The binder covered a surface made mostly of loops on a 2Fe-2S ferredoxin-type domain-containing protein from Pseudobdellovibrionaceae: a run of small residues, bordered by basic side chains and the aromatic end of the chain. All structures and rankings here came from computation, and no affinity was measured.

Target sequence: MTIYFSSTKPQLAPIATSANDSKNKSLMSLLLEANRPVASSCKGDGICGKCRVRVLNGQSNLSPQTELEIKTKSKNNVDESERLSCQTHVLGDITIDTSYW

Starting minibinder, 92 residues: GSRRLQRLRDQIDAADITITSLKLAARPGGEPENIRRFIETFVPDPEAAERMIVHFIRIKRTSSPAELERMIAAAEREHDRLWREFQRARRQ

Predicted complex (target, then binder):
Amino acid sequence: MTIYFSSTKPQLAPIATSANDSKNKSLMSLLLEANRPVASSCKGDGICGKCRVRVLNGQSNLSPQTELEIKTKSKNNVDESERLSCQTHVLGDITIDTSYW
Amino acid sequence: GSRRLQRLRDQIDAADITITSLKLAARPGGEPENIRRFIETFVPDPEAAERMIVHFIRIKRTSSPAELERMIAAAEREHDRLWREFQRARRQ
Repeated sequence: MTIYFSSTKPQLAPIATSANDSKNKSLMSLLLEANRPVASSCKGDGICGKCRVRVLNGQSNLSPQTELEIKTKSKNNVDESERLSCQTHVLGDITIDTSYW
Repeated sequence: GSRRLQRLRDQIDAADITITSLKLAARPGGEPENIRRFIETFVPDPEAAERMIVHFIRIKRTSSPAELERMIAAAEREHDRLWREFQRARRQ
């Protein structure tokens, strides 16, 4: 399965991942391993909201939002189209974007 | 107490802003506008945000890749230290 980026950012190569890695690692971990500079004050504990990414396509291919993620998104005014990458596992092909990389 | 936890949270947030801004500065072909967008998103005080933007754009212009790597490593060590201290203090 593959993580794609916005067509407006062709310099960002898609990230290929295995089902095993996706099950064991969050989307944030996969992005950091591929040198995408996703921010996180809380080191992935799900409480700061900085790890947000916008989902352009493949929302049904992401793990369900946890109660923690929903609460943190509400507290930090994170849009419904965004997911906290530290609380998210990839289950199929997706396309994502951020405002700053 | 509570004041200590808040000071630690503020220091941790500042360290994260530093790490991410330096990583953006170090990206090959990265545009300075990425630094501006990041800081404007996560630093609410507009005067503080502008000072930080100017600061990190200058670092991007004037630093070698090796210097940026050293700055990133130092900032990551500081974040790790503060985070461990925060976790200890929170358990108290």

The binder's first helix lay along target Pro37 to Ser41, its second reached target Ala39, Lys50 and Tyr100, and its fourth met target Ser41 to Lys43. Each candidate was compared with the parent sequence, the best design up to that point.

## Asp16 to Asn

In the first helix, binder Asp16 touched target Ser40 and Ser41, hydrogen-bonded to the Ser40 backbone and formed a salt bridge with Lys50. With Asn, the ranking was essentially unchanged. The amide kept the hydrogen bond and lost the salt bridge, suggesting that the charge was dispensable in this background.

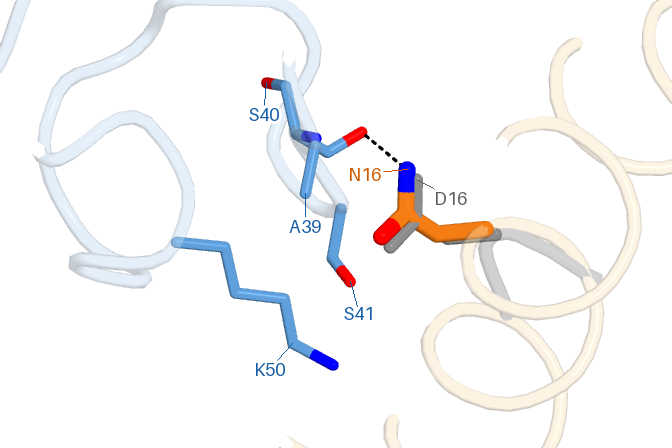
Asp16 (gray) to Asn (orange), with target Ala39, Ser40, Ser41 and Lys50 in blue. The close-ups each come from a single predicted structure, whose polar contacts are dashed; the discussion ignores those that don't recur across predictions.

## Lys23 to Gln

Farther along that helix, binder Lys23 rested against target Pro37. The Gln candidate ranked worse. Gln still reached Pro37, and the small contact shifts elsewhere offered no clear explanation.

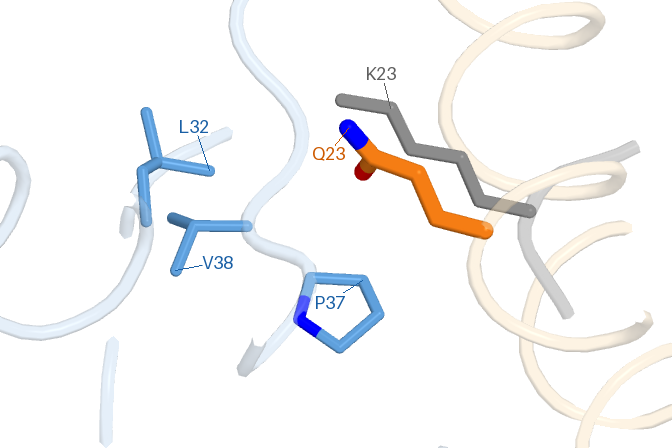
Lys23 to Gln, with target Leu32, Pro37 and Val38.

## Phe38 to Tyr

Binder Phe38, in the second helix, lay against target Ala39 and Tyr100. Substituting Tyr gave a worse ranking. Both contacts survived, so the added hydroxyl may have been awkward to accommodate in a largely nonpolar spot.

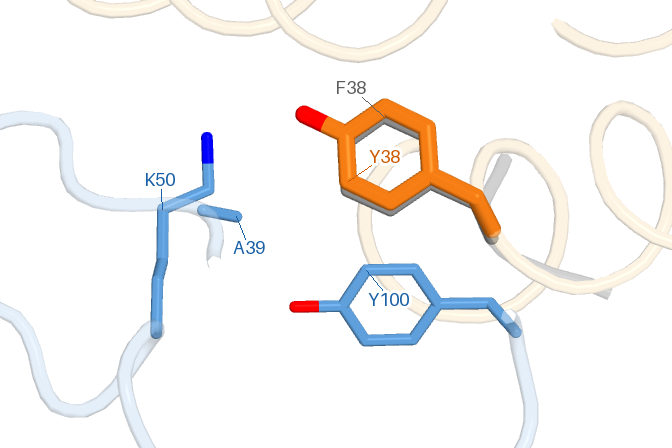
Phe38 to Tyr, with target Ala39, Lys50 and Tyr100.

## Lys23 to Trp

Trp replaced binder Lys23, whose only partner was target Pro37. This candidate ranked far worse. The indole added contacts with target Leu32 and Arg36, but binder Arg27 lost its hydrogen bond, and contacts from two other helices disappeared. Its bulk probably shifted the binder's seating.

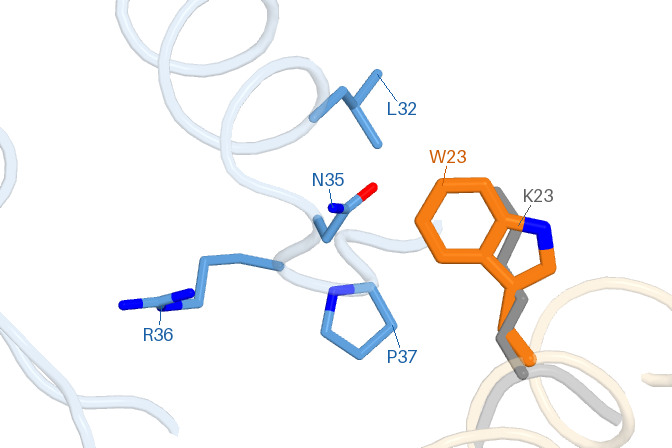
Lys23 to Trp, with target Leu32, Asn35, Arg36 and Pro37.

## Phe42 to Ala

In the second helix, binder Phe42 leaned on target Lys50 and Arg52. Cut back to Ala, the design ranked far worse. The binder could no longer be placed reliably, hinting that the ring helped anchor it against those long side chains.

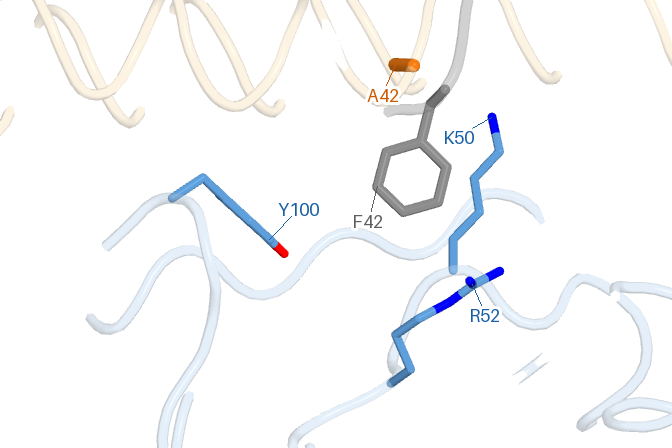
Phe42 to Ala, with target Lys50, Arg52 and Tyr100.

## Arg27 to Met

Binder Arg27, in a loop, touched target Pro37 and hydrogen-bonded to the Asn35 backbone, close to target Arg36. The Met candidate ranked better and became the parent sequence. Met gave up the hydrogen bond and settled against target Pro37 and Trp101. Relief of repulsion between the arginines, together with nonpolar packing, likely outweighed that loss.

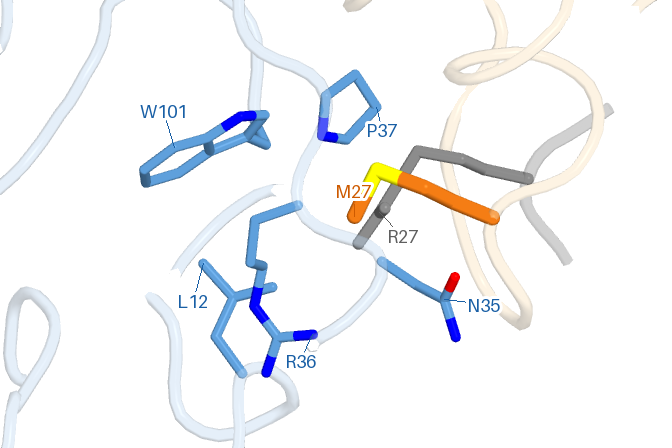
Arg27 to Met, with target Asn35, Arg36, Pro37 and Trp101.

## Asp16 to Gln

Binder Asp16 now spanned target Ala39 to Ser41, with its hydrogen bond and salt bridge intact. Gln ranked about level with it. The longer side chain kept the packing but made neither polar interaction, so neither appeared essential.

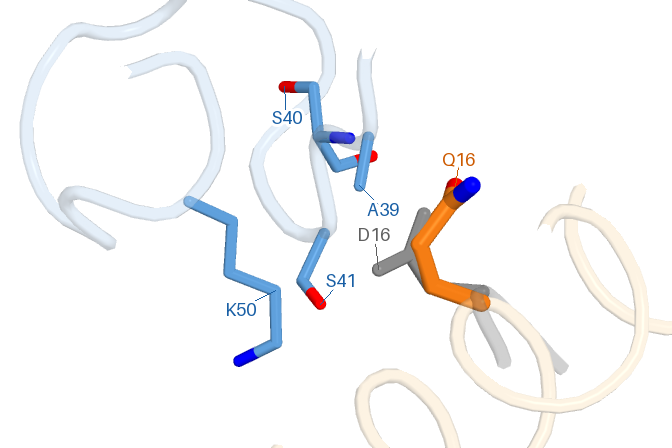
Asp16 to Gln, with target Ala39, Ser40, Ser41 and Lys50.

## Asp80 to Trp

On the fourth helix, binder Asp80 formed a salt bridge with target Lys43. Trp made little difference to the ranking. Its ring lay against Lys43, while binder Glu76 took over the salt bridge and binder His79 added a hydrogen bond to that lysine, plausibly compensating.

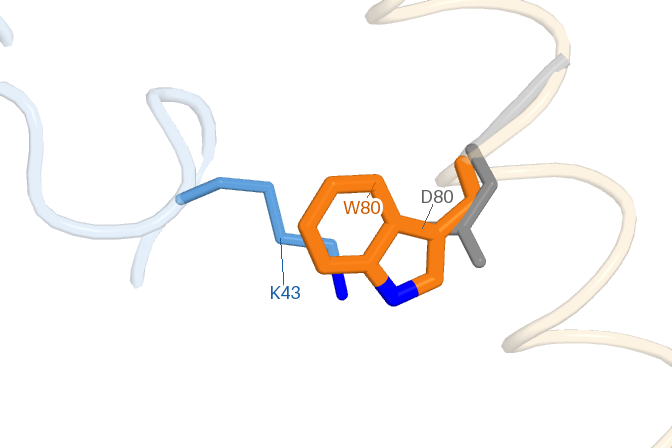
Asp80 to Trp, with target Lys43.

## Phe42 to Val

Binder Phe42, which in this parent sequence touched only target Lys50, was changed to Val. The candidate ranked far worse. Val found no consistent partner, and the salt bridge from binder Asp16 to Lys50 also went. Hydrophobic character was apparently insufficient without the ring's reach.

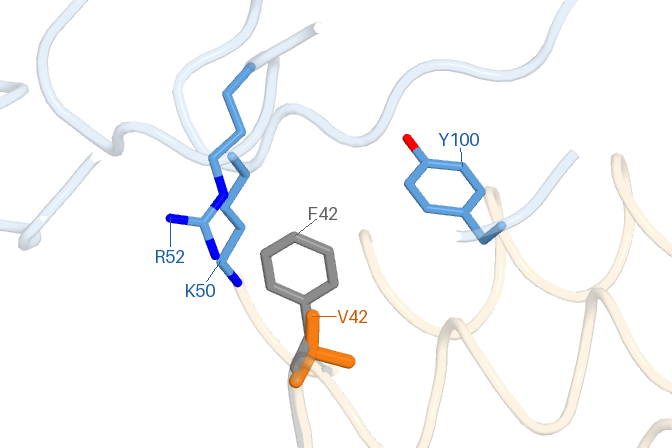
Phe42 to Val, with target Lys50, Arg52 and Tyr100.

## Thr20 to Lys

Binder Thr20 faced target Ala39 from the first helix. With Lys there, the design ranked far worse. No dependable model of the complex emerged, but a long, charged side chain may simply not fit where the helix approaches the target loop.

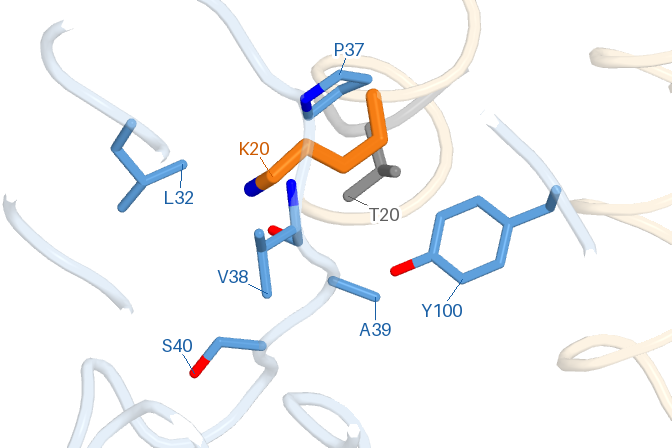
Thr20 to Lys, with target Pro37, Ala39, Ser40 and Tyr100.

## Phe38 to Leu

Leu replaced the ring of binder Phe38, which contacted target Ala39 and Tyr100. The substitution ranked better and joined Met27 in the parent sequence. Leu kept the Tyr100 contact, binder Phe42 now reached Ala39, and binder Thr41 gained a hydrogen bond to target Ser99. The smaller side chain seems to have let the second helix seat more snugly.

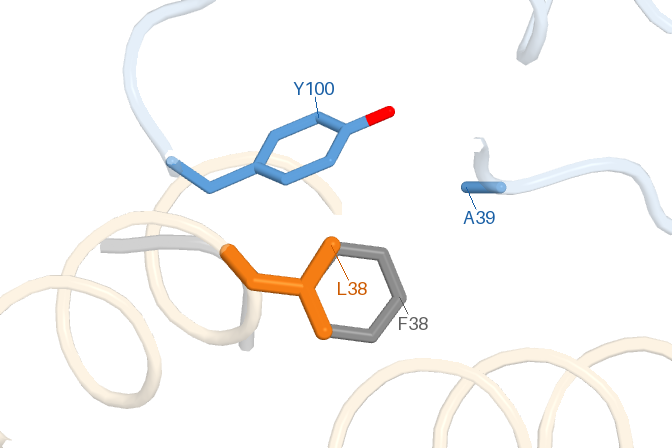
Phe38 to Leu, with target Ala39 and Tyr100.

## Lys23 to Gln, with Met27 and Leu38

Binder Lys23, still against target Pro37, was again changed to Gln. This time the ranking held steady. Gln preserved the contact and nothing else shifted, so its earlier penalty apparently depended on the surrounding sequence.

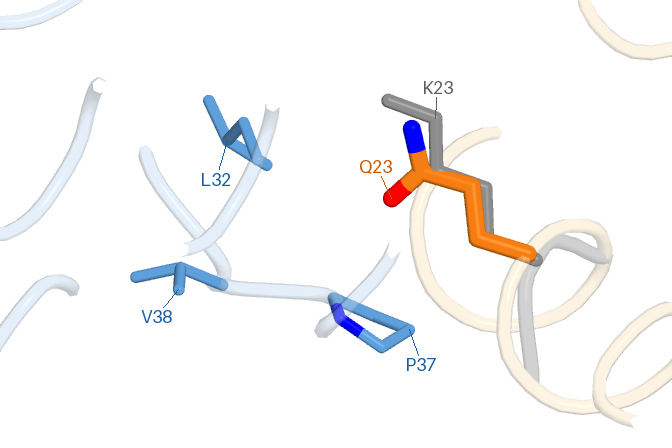
Lys23 to Gln, with target Leu32, Pro37 and Val38.

## Asp80 to Ser

Ser took the place of binder Asp80, the salt-bridge partner of target Lys43. The two designs ranked about the same. Ser hydrogen-bonded to the lysine instead. As with Trp, the flexible lysine seemed able to accept another partner.

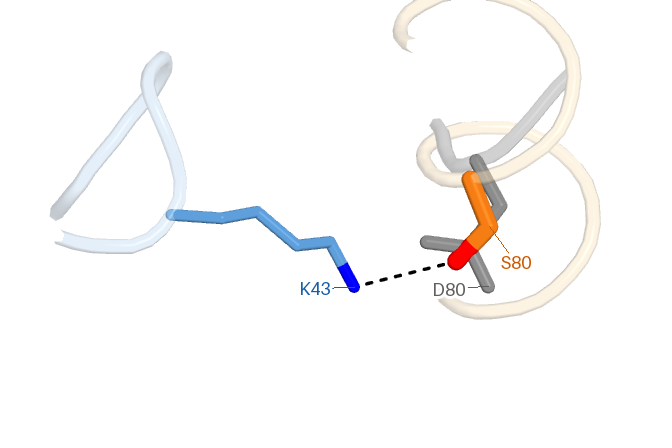
Asp80 to Ser, with target Lys43.

## Asp16 to Asn, with Met27 and Leu38

Binder Asp16 still linked the target's Ser40 backbone and Lys50. In this background, Asn ranked worse. It again kept the hydrogen bond and lost the salt bridge, but earlier candidates had tolerated that loss, so charge alone was an unconvincing explanation.

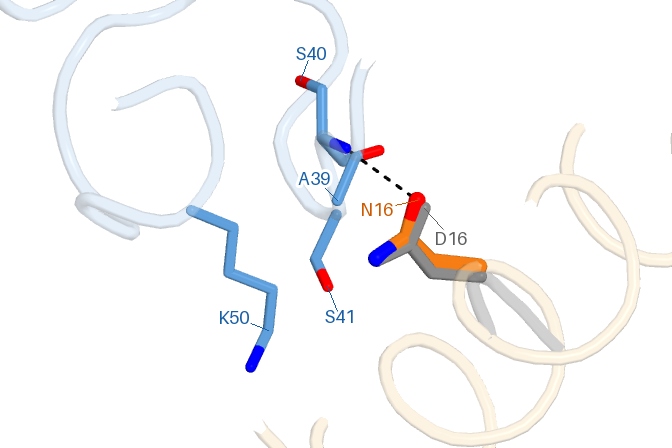
Asp16 to Asn, with target Ala39, Ser40, Ser41 and Lys50.

## Leu38 to Ile

Binder Leu38, resting on target Tyr100, was exchanged for its isomer Ile. The result ranked far worse. Ile still touched Tyr100, but both contacts gained with Leu vanished: binder Thr41 with target Ser99, and binder Phe42 with target Ala39. Branching next to the backbone probably disturbed the helix's fit.

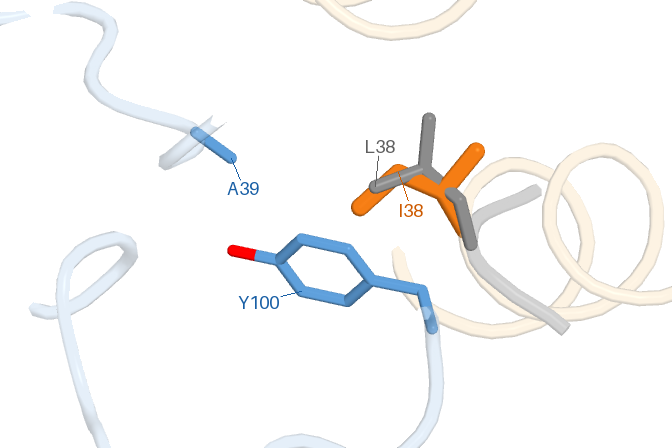
Leu38 to Ile, with target Ala39 and Tyr100.

## Asp16 to Ala

Ala removed the carboxylate through which binder Asp16 engaged target Ser40 and Lys50. The ranking scarcely moved. Ala touched only target Ser41, and binder Thr41 lost its hydrogen bond. However, binder Asp13 formed a salt bridge with Lys50 and binder Ile17 packed against that lysine, which may have covered the losses.

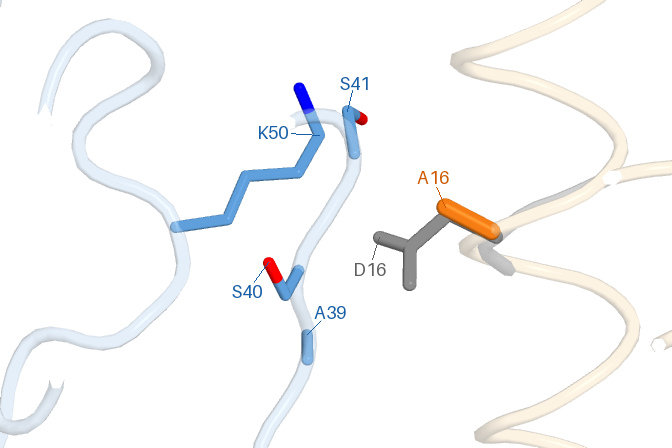
Asp16 to Ala, with target Ala39, Ser40, Ser41 and Lys50.

## Thr20 to Tyr

Tyr was substituted for binder Thr20, opposite target Ala39. This candidate ranked far worse than the parent sequence. As with Lys, the binder's placement became uncertain, consistent with too little room for a large side chain.

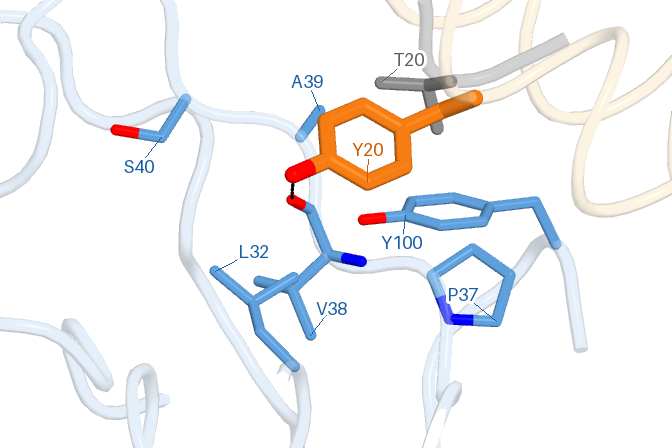
Thr20 to Tyr, with target Pro37, Ala39, Ser40 and Tyr100.

## What the predictions favored

The best design carried two substitutions, Arg27 to Met and Phe38 to Leu. It ranked far better than the start, and its interface was predicted with confidence.

Final sequence: GSRRLQRLRDQIDAADITITSLKLAAMPGGEPENIRRLIETFVPDPEAAERMIVHFIRIKRTSSPAELERMIAAAEREHDRLWREFQRARRQ

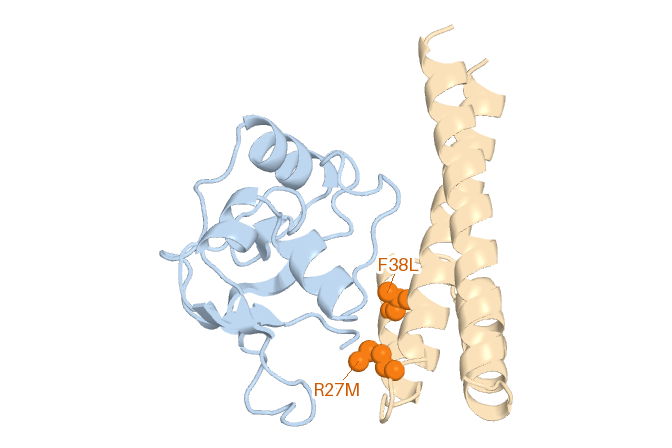
The final complex, with the target pale blue, the binder pale orange, and binder Met27 and Leu38 as orange spheres.

The predictions favored a close fit around target Pro37, Ala39, Lys50 and Tyr100. On the binder, that meant a compact Thr20 against Ala39, Leu38 against Tyr100, and a Phe42 ring large enough to reach Ala39 and Lys50. Beside target Arg36 and Pro37, uncharged Met was preferred to Arg at binder position 27.

Individual salt bridges mattered less. Binder position 80 accepted Trp or Ser, and position 16 accepted Gln or Ala, although Asn at 16 and Gln at 23 were tolerated in only one of two backgrounds. The binder substitutions to avoid, by these predictions, were large residues at 20, Trp at 23, short side chains at 42, and Tyr or Ile at 38, where shape appeared to count as much as hydrophobicity.